# Tuning a helical minibinder against a bacterial DUF6431 protein

The starting design was a 68-residue, acid-rich helical minibinder, lying across an arginine-rich face of a bacterial DUF6431 domain-containing protein.

Target sequence: MIIIAKYKLIPDETDQNKLRVKSEEKSICPICLNEVLKVISSRNRRALNSKGENLIIVIRRLRCSACKKIHHELPDILVPYKRYLSSCIEAVVEGQGDGIPCENSSIYRFKRWFKVMAAHIKGSLASIAARKNSIIETGGETTLKAITLYVGERPGWLARAVRIVVNTNNWVHTRFAFMTC

Starting binder: QKSLLEQVKEFMNDDDEEEVLEIAMGSEDDESYEEEAKEAILSFMPHVSPDELEEIFEEMKEEAKARQ

Predicted structure:
């Protein structure tokens, strides 16, 4: 999985809700840091926006020329495996879910997911900061507040946090689960 | 008792389930989707063992086939 922050979304000629991602940055393999990635295919990713519109975002699947691993290249408006824009999920977890066109069961499931994922995100951000000798004191803060101390409190903090964790190969914190024998 | 799949679904809404099931079905045509589906499962439930992860993945594949 790779997340890019510099790109354009290009509407399809026949469907205004189908957007192709044109990357304006070079993707790097998060596993081996190799810079030679080959586009092997594309995949359609659904995402609901704050208006309740179901967007189709056409993403690239990239193979690392060194380790041969395949990565989905996501624009930073997406969260891995979520069919809602990052801004929608951010609003829900901040308690502003009333303006998001999703069912109460989805709001509950987002909050439950975030409770687990936020602890992992905080730990990953703290570990990355420690390796750079940039330790931030987060004692006594909520997990959400602690995350925003690392990535800034302005809107889009979820996208910023997710991108860092994904691009340092930390979104899934146990690599042994993927070992094939 | 809740199955492992039912436990994972507690962290998913219907759209999350559809996304992960779509990736899991892709593994029928391209083995690289198996690794991607397992990554998806771990993103919802990161503390599962490798044996539990394998069980959840196989159950998701069977559910995706049943929904066709």
């Amino acid at each position: 999985m790779i997340i890019i922050a510099k790109y354009k979304l290009i509407p399809d000629e026949t469907d205004q809700n189908k957007l192709r991602v044109k990357s304006e940055e070079k993707s790097i393999c998060p596993i081996c840091l190799n810079e030679v990635l080959k586009v092997i295919s594309s995949r359609n990713r659904r995402a609901l926006n704050s208006k309740g519109e179901n967007l189709i975002i056409v993403i690239r699947r990239l193979r690392c020329s060194a380790c041969k691993k395949i990565h989905h290249e996501l624009p930073d408006i997406l969260v891995p495996y979520k069919r809602y824009l990052s801004s929608c999920i951010e609003a829900v977890v901040e308690g502003q879910g009333d303006g998001i066109p999703c069912e109460n069961s989805s709001i509950y499931r987002f909050k439950r997911w975030f409770k687990v994922m936020a602890a992992h995100i905080k730990g990953s951000l703290a570990s990355i900061a420690a390796r750079k000798n940039s330790i931030i004191e987060t004692g006594g803060e909520t997990t959400l507040k602690a995350i925003t101390l690392y990535v800034g409190e302005r809107p889009g903090w979820l996208a910023r946090a997710v991108r860092i964790v994904v691009n340092t190969n930390n979104w899934v914190h146990t690599r042994f689960a993927f070992m094939t024998c | 008792q809740k199955s492992l799949l039912e436990q994972v679904k507690e962290f998913m809404n219907d759209d999350d389930e559809e996304e992960v099931l779509e990736i899991a079905m892709g593994s029928e045509d391209d083995e690289s989707y198996e690794e991607e589906a397992k990554e998806a499962i771990l993103s919802f439930m990161p503390h599962v063992s490798p044996d539990e992860l394998e069980e959840i993945f196989e159950e998701m594949k069977e559910e995706a086939k049943a929904r066709q």

All structures and binding effects described here were predicted by a model, and none is an experimental finding.

Binder helix 1 rested Phe11 against the target's Arg112 and Val116. Helix 2 presented acidic side chains to target Arg43, Arg45, Lys82 and Arg83. Helix 3 ran past target Arg61, Lys69 and Val172, and set Phe44 against target Tyr81, Lys82 and Trp113.

Each mutant was compared with the parent sequence, meaning the best binder up to that point.

## Helices 2 and 3 along the basic face

E22D+E39P caused a large decrease in predicted affinity. Binder Glu22 had formed salt bridges with target Arg43 and Arg83, while Glu39 lay against target Val172. The mutant could not be placed reliably, so its contacts were unknown. Aspartate keeps the charge with less reach, but proline removes a backbone hydrogen bond donor and may have disrupted helix 3.

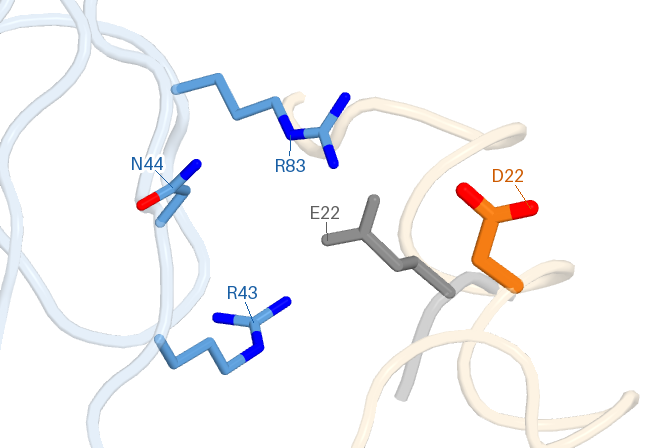
E22D, with the mutant laid onto the parent's pose near target Arg43, Asn44 and Arg83; in close-ups the old side chain is gray, the new one orange and the target's residues blue. Throughout, dashed lines are the polar contacts of just the one model drawn; the description keeps to bonds found in a majority of the models.

With E18Q+I23T, predicted affinity decreased. The binder's Glu18 had paired with target Arg83, and Ile23 had packed against target Arg43 and Tyr81. No dependable pose emerged. Glutamine lacks the charge and threonine offers less nonpolar surface, so either could have contributed.

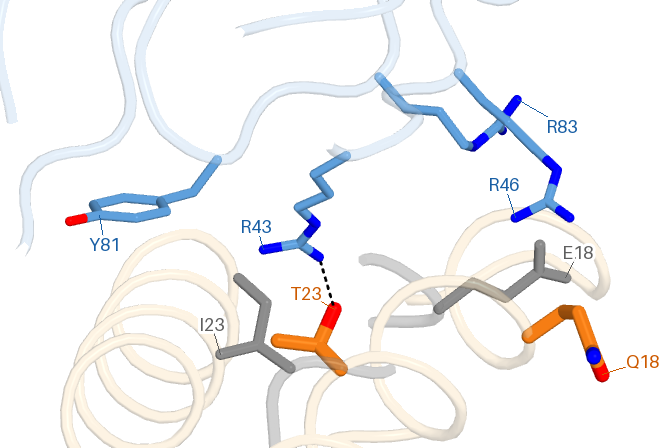
I23T and E18Q beside target Arg43, Arg46, Tyr81 and Arg83.

D15E+A40W also lowered predicted affinity. Binder Asp15 had nestled against target Arg83 and Tyr84, hydrogen bonding to the tyrosine, and Ala40 had touched target Tyr81. The new arrangement was uncertain. A longer acid might have missed that hydrogen bond, or tryptophan might have been too bulky for the alanine's space.

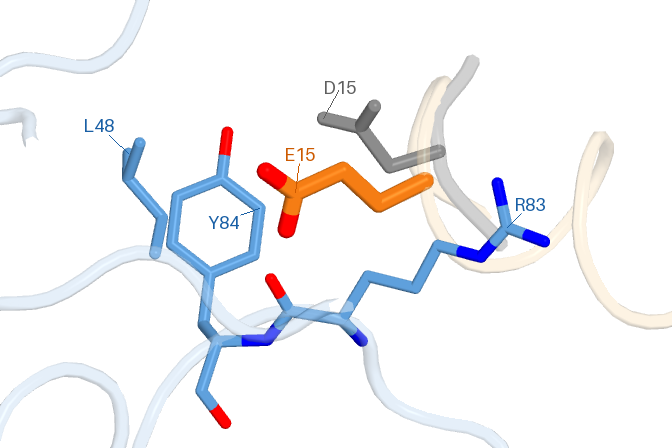
D15E, with the mutant laid onto the parent's pose near target Leu48, Arg83 and Tyr84.

Predicted affinity decreased sharply for E19D+L42W, which had no convincing binding mode. Binder Glu19 had bridged target Arg43, Arg45 and Arg83 and lain against Tyr81, while Leu42 packed against target Val172 and Thr174. Shortening the acid could have put those arginines out of reach, and the indole could have crowded the second site.

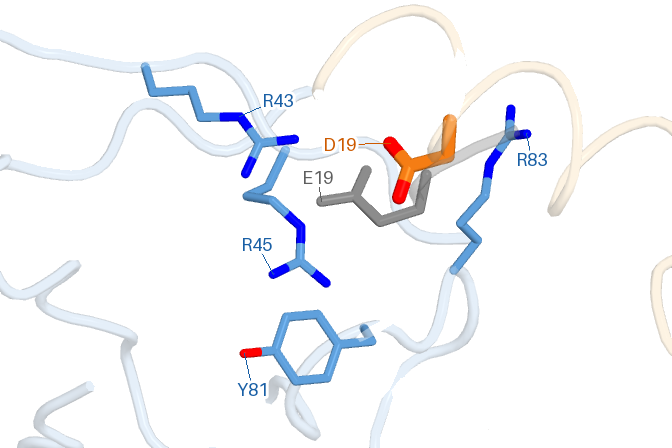
E19D among target Arg43, Arg45, Tyr81 and Arg83.

E35M+K38I brought a decrease in predicted affinity. The binder's Glu35 had made a salt bridge to target Lys69, whereas Lys38 had no lasting target contact. The mutant's position was unresolved, but methionine cannot form that ion pair, and both changes put nonpolar groups where charges had been.

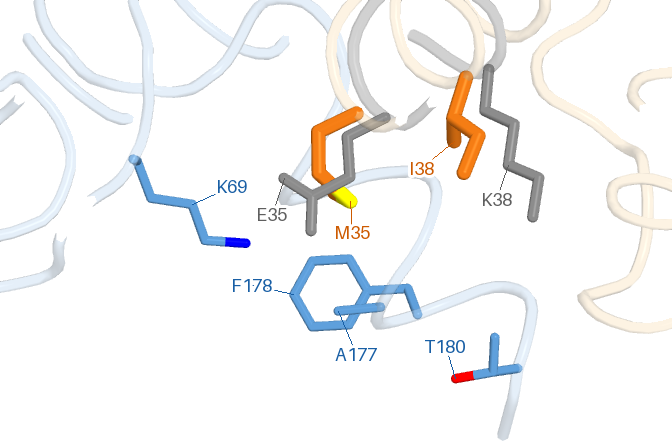
E35M and K38I with target Lys69, Ala177, Phe178 and Thr180.

E19W alone produced a large decrease in predicted affinity and left no trustworthy pose. Here the loss belonged to one position. Tryptophan put a bulky neutral ring where binder Glu19 had met target Arg43, Arg45 and Arg83, suggesting that this cluster needed the charge, the slimmer shape or both.

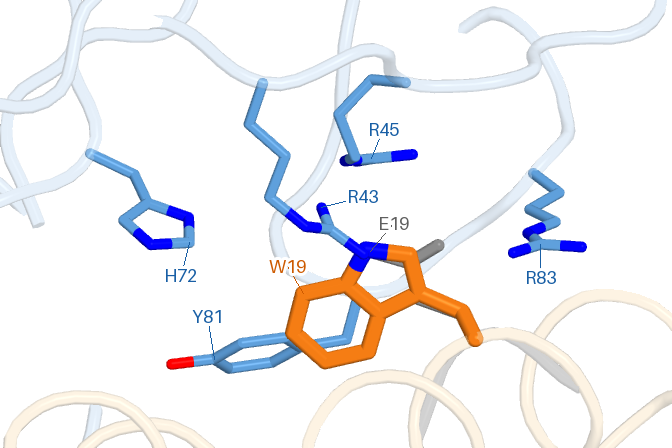
E19W, with the mutant laid onto the parent's pose among target Arg43, Arg45, His72, Tyr81 and Arg83.

## Helix 2 and the loop leading into it

N13D+E22K increased predicted affinity and became the parent sequence. Binder Asn13 had rested on target Ser106, whereas Asp13 formed a salt bridge with target Arg83. Lys22 gave up the glutamate's bridges to target Arg43 and Arg83 and found no regular partner.

The binder also shifted. Its Asp15 and Asp16 paired with target Arg83 and its Phe11 reached target Trp113, while its Met12 lost a backbone hydrogen bond to target Arg109. Extra negative charge in the loop plausibly outweighed the losses, though the two changes were not tested separately.

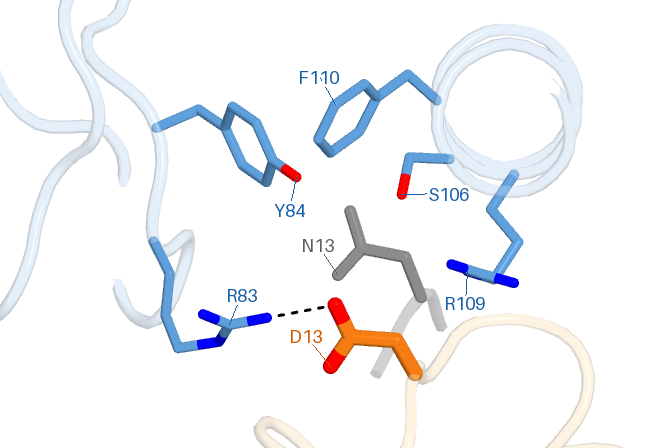
N13D with target Arg83, Tyr84, Ser106, Arg109 and Phe110.

For D15Q+I23E, predicted affinity decreased steeply. In the new parent, binder Asp15 had packed against target Arg83 and formed a salt bridge with it, while Ile23 only grazed target Tyr81. The mutant could not be positioned with confidence. Neutralizing position 15 may have weakened the attraction to the arginine, and a charge at 23 may have been unwelcome beside the aromatic ring.

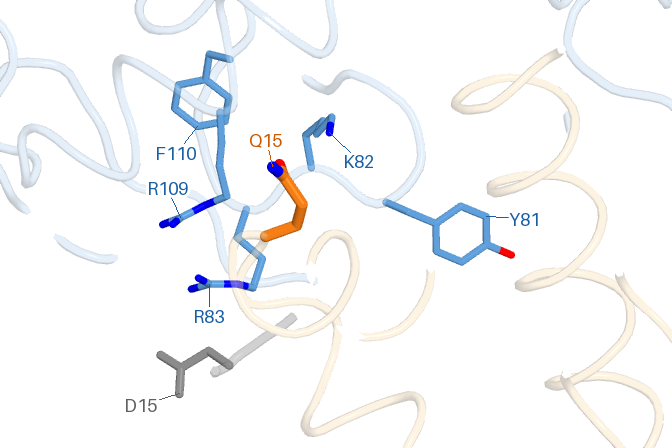
D15Q, with the mutant laid onto the parent's pose near target Tyr81, Lys82, Arg83, Arg109 and Phe110.

G26E raised predicted affinity and was carried forward. Binder Gly26 had made no consistent contact, but Glu26 reached target Arg43 to form a salt bridge. Further along, binder Tyr33 engaged target Arg61 and Glu36 hydrogen bonded to target His72, although contacts with target Thr174 and Ala177 were lost. The gain belonged to this single change, probably through the new ion pair and perhaps because glutamate favors a helix more than glycine does.

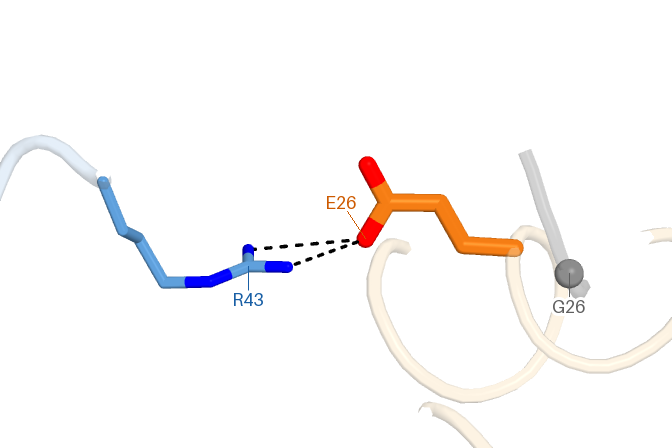
G26E beside target Arg43.

## Contacts spread across the helices

E19D+L42I led to a large decrease in predicted affinity. Binder Glu19 had only brushed target Arg46 and Arg83 in this parent, and Asp19 actually gained a salt bridge to Arg46. Ile42 kept the leucine's contact with target Val172 but lost Thr174, as did binder Lys38 and Leu53. Looser packing there may have mattered, yet E19D had now appeared in two large decreases and could not be cleared.

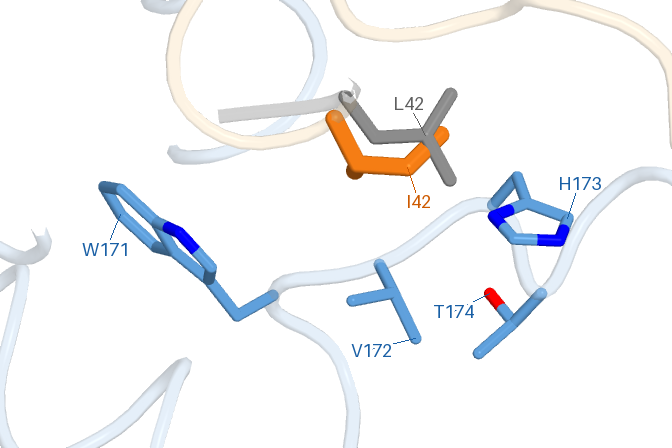
L42I with target Trp171, Val172, His173 and Thr174.

Predicted affinity decreased heavily with E10T+D15R, and no reliable complex was obtained. The binder's Glu10 had paired with target Arg112, and its Asp15 with target Arg83 while also touching Arg46. Threonine removed one negative charge and arginine reversed the other, probably turning attraction into repulsion at position 15.

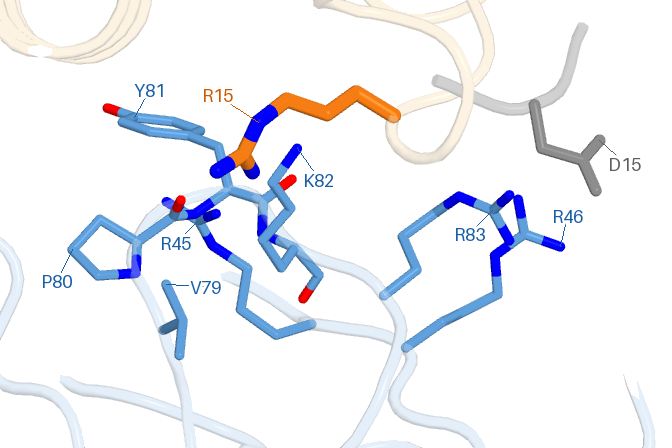
D15R, with the mutant laid onto the parent's pose near target Arg45, Arg46, Tyr81, Lys82 and Arg83.

K22E+E58Q gave an increase in predicted affinity, making it the next parent sequence. Binder Glu22 restored the salt bridges to target Arg43 and Arg83 that lysine could not make. Position 58, in helix 4, had no persistent target contact in either form.

Binder Asp13 and Asp15 lost their bridges to target Arg83, with Asp13 now hydrogen bonding to target Tyr84, and binder Lys9 gained a backbone hydrogen bond to target Arg109. The restored acid was the likelier source of the gain, hinting that the earlier mutant had improved despite its lysine.

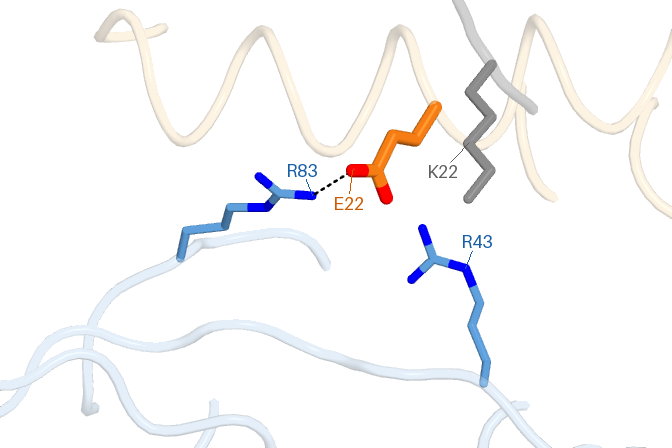
K22E with target Arg43 and Arg83.

## The start of helix 2 and the neighboring helix 1

D16N+E18I decreased predicted affinity by a wide margin. Binder Asp16 had packed against target Lys82 and Tyr84, forming a salt bridge with the lysine and a hydrogen bond to the backbone of target Arg83. Asn16 instead bonded to the backbone of target Tyr81. Ile18 still touched target Arg83 but lacked the glutamate's salt bridge.

The binder slid, with its Asp13 taking over target Lys82. Binder Phe11 left target Arg112 and Val116, and Lys9 lost its backbone bond to target Arg109.

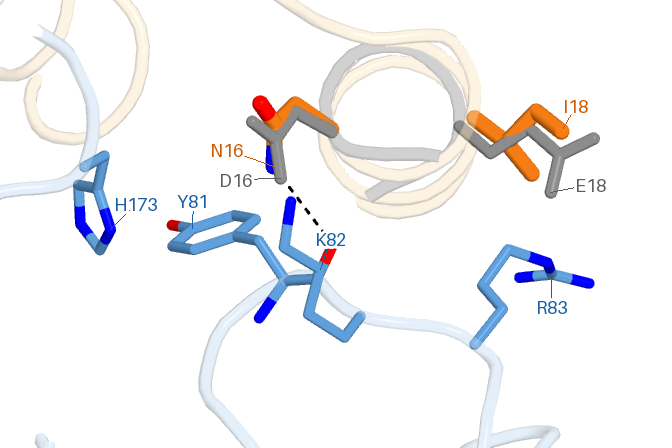
D16N and E18I, with the parent laid onto the mutant's pose near target Tyr81, Lys82, Arg83 and His173.

A large decrease in predicted affinity also followed D16N+L42M. Binder Asn16 again traded the aspartate's contacts for the backbone of target Tyr81, while Met42 left target Val172 and only skimmed Phe176. Helix 1 lost the same contacts as before. Neither mutant isolated D16N, but the repeated shift suggested that the bridge from Asp16 to target Lys82 held the binder in register.

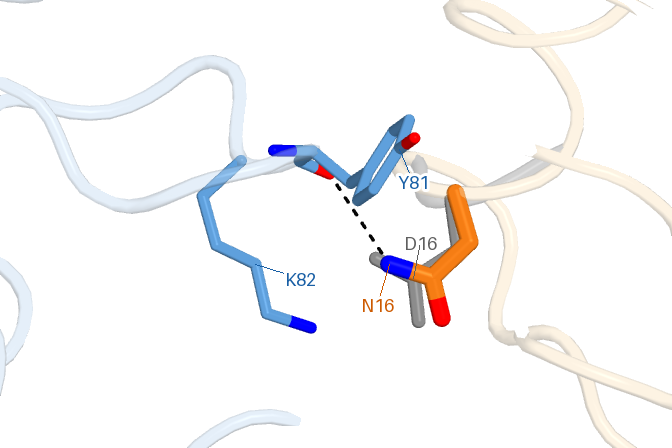
D16N, with the parent laid onto the mutant's pose beside target Tyr81 and Lys82.

With K9R+F11P, predicted affinity decreased greatly and the binding mode became uncertain. Binder Lys9 had bonded to target Arg109 through its backbone, which arginine could in principle also do. Proline was the stronger suspect, since it could distort helix 1 and removed the Phe11 ring that had packed against target Arg112, Trp113 and Val116.

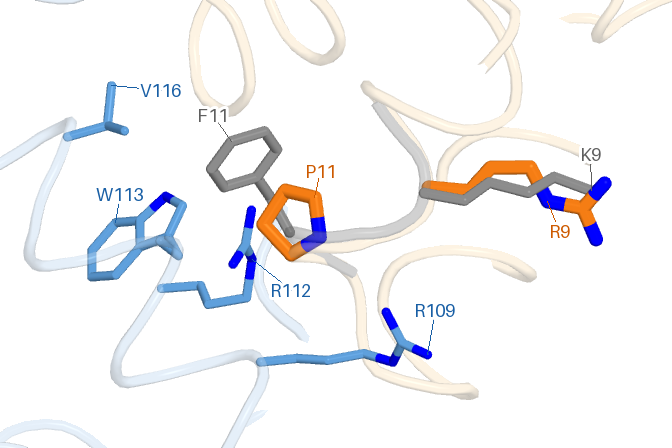
F11P and K9R, with the mutant laid onto the parent's pose near target Arg109, Arg112, Trp113 and Val116.

E10K+F11M resulted in a large decrease in predicted affinity. Binder Glu10 had made a backbone hydrogen bond to target Arg109, whereas Lys10 found no stable contact. Met11 abandoned the phenylalanine's patch for target Phe176. As the binder moved, its Asp14 paired with target Arg109, but the backbone bonds from its Lys9 and Met12 to that residue vanished. Losing the ring and bringing a lysine near target arginines could both have dislodged helix 1.

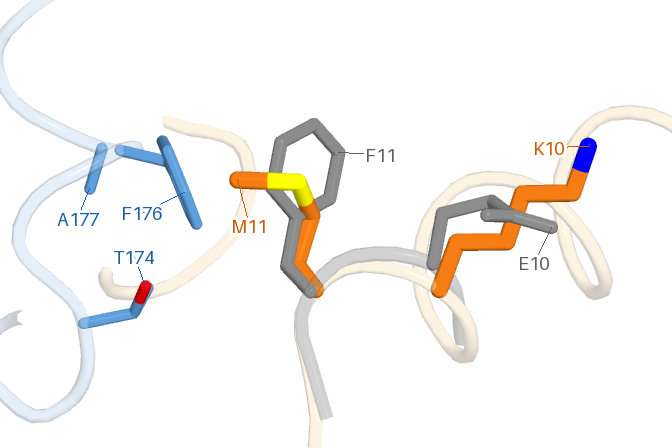
F11M and E10K, with the parent laid onto the mutant's pose near target Thr174, Phe176 and Ala177.

V8L+E17Y increased predicted affinity and was kept. Neither binder position contacted the target consistently, before or after. Elsewhere, binder Glu35 gained packing and a hydrogen bond with target Thr174, and Glu39 paired with target Lys69, while Glu18 lost its bridge to target Arg83. Direct contacts did not explain the gain; an effect on the binder's own fold was one possibility.

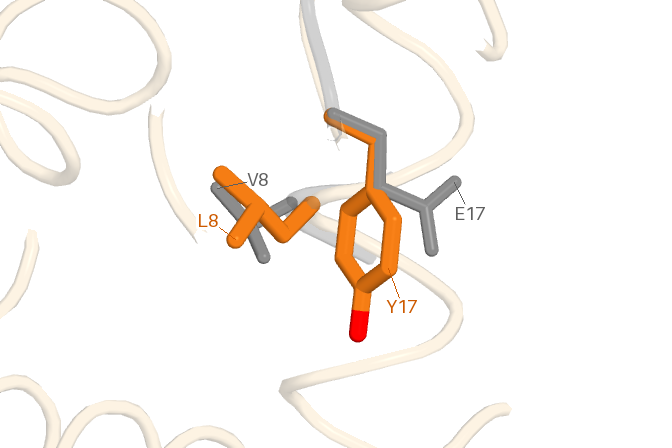
V8L and E17Y, with no target residue close enough to be drawn.

## The interface as a whole

That mutant was the best design overall, with a large increase in predicted affinity over the start and a confidently modelled interface. It carried V8L+N13D+E17Y+G26E+E58Q, position 22 having returned to glutamate.

Final binder: QKSLLEQLKEFMDDDDYEEVLEIAMESEDDESYEEEAKEAILSFMPHVSPDELEEIFQEMKEEAKARQ

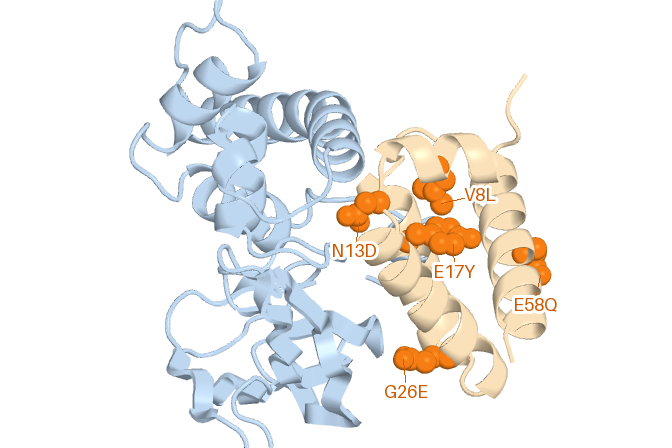
The whole final complex, with the target pale blue, the binder pale orange and side chains that differ from the start as orange spheres.

The predictions favored acids facing the target's basic residues. On binder helix 2, that meant glutamates at 19, 22 and 26 for target Arg43, with the first two also reaching Arg83. Aspartates suited binder positions 13 and 15 beside target Tyr84, and 16 beside target Lys82. Binder Glu10 paired with target Arg112, Glu36 with Arg61, and Glu35 and Glu39 with Lys69. Among these, only positions 19 and 26 were tested by single changes.

The favored nonpolar contacts placed binder Phe11 on target Arg112 and Val116, Leu42 on target Val172 and Thr174, and Ile23 and a small Ala40 against target Tyr81. Binder Phe44 packed against target Tyr81, Lys82 and Trp113 but was never varied.

The predictions argued against proline in the contacting helices, tryptophan or aspartate at binder position 19, losing the acids at 10, 15 or 16, and replacing Phe11 or Leu42, though most of that evidence came from paired changes. They pointed instead toward keeping the nonpolar contacts intact and adding an acid where a target arginine lay within reach.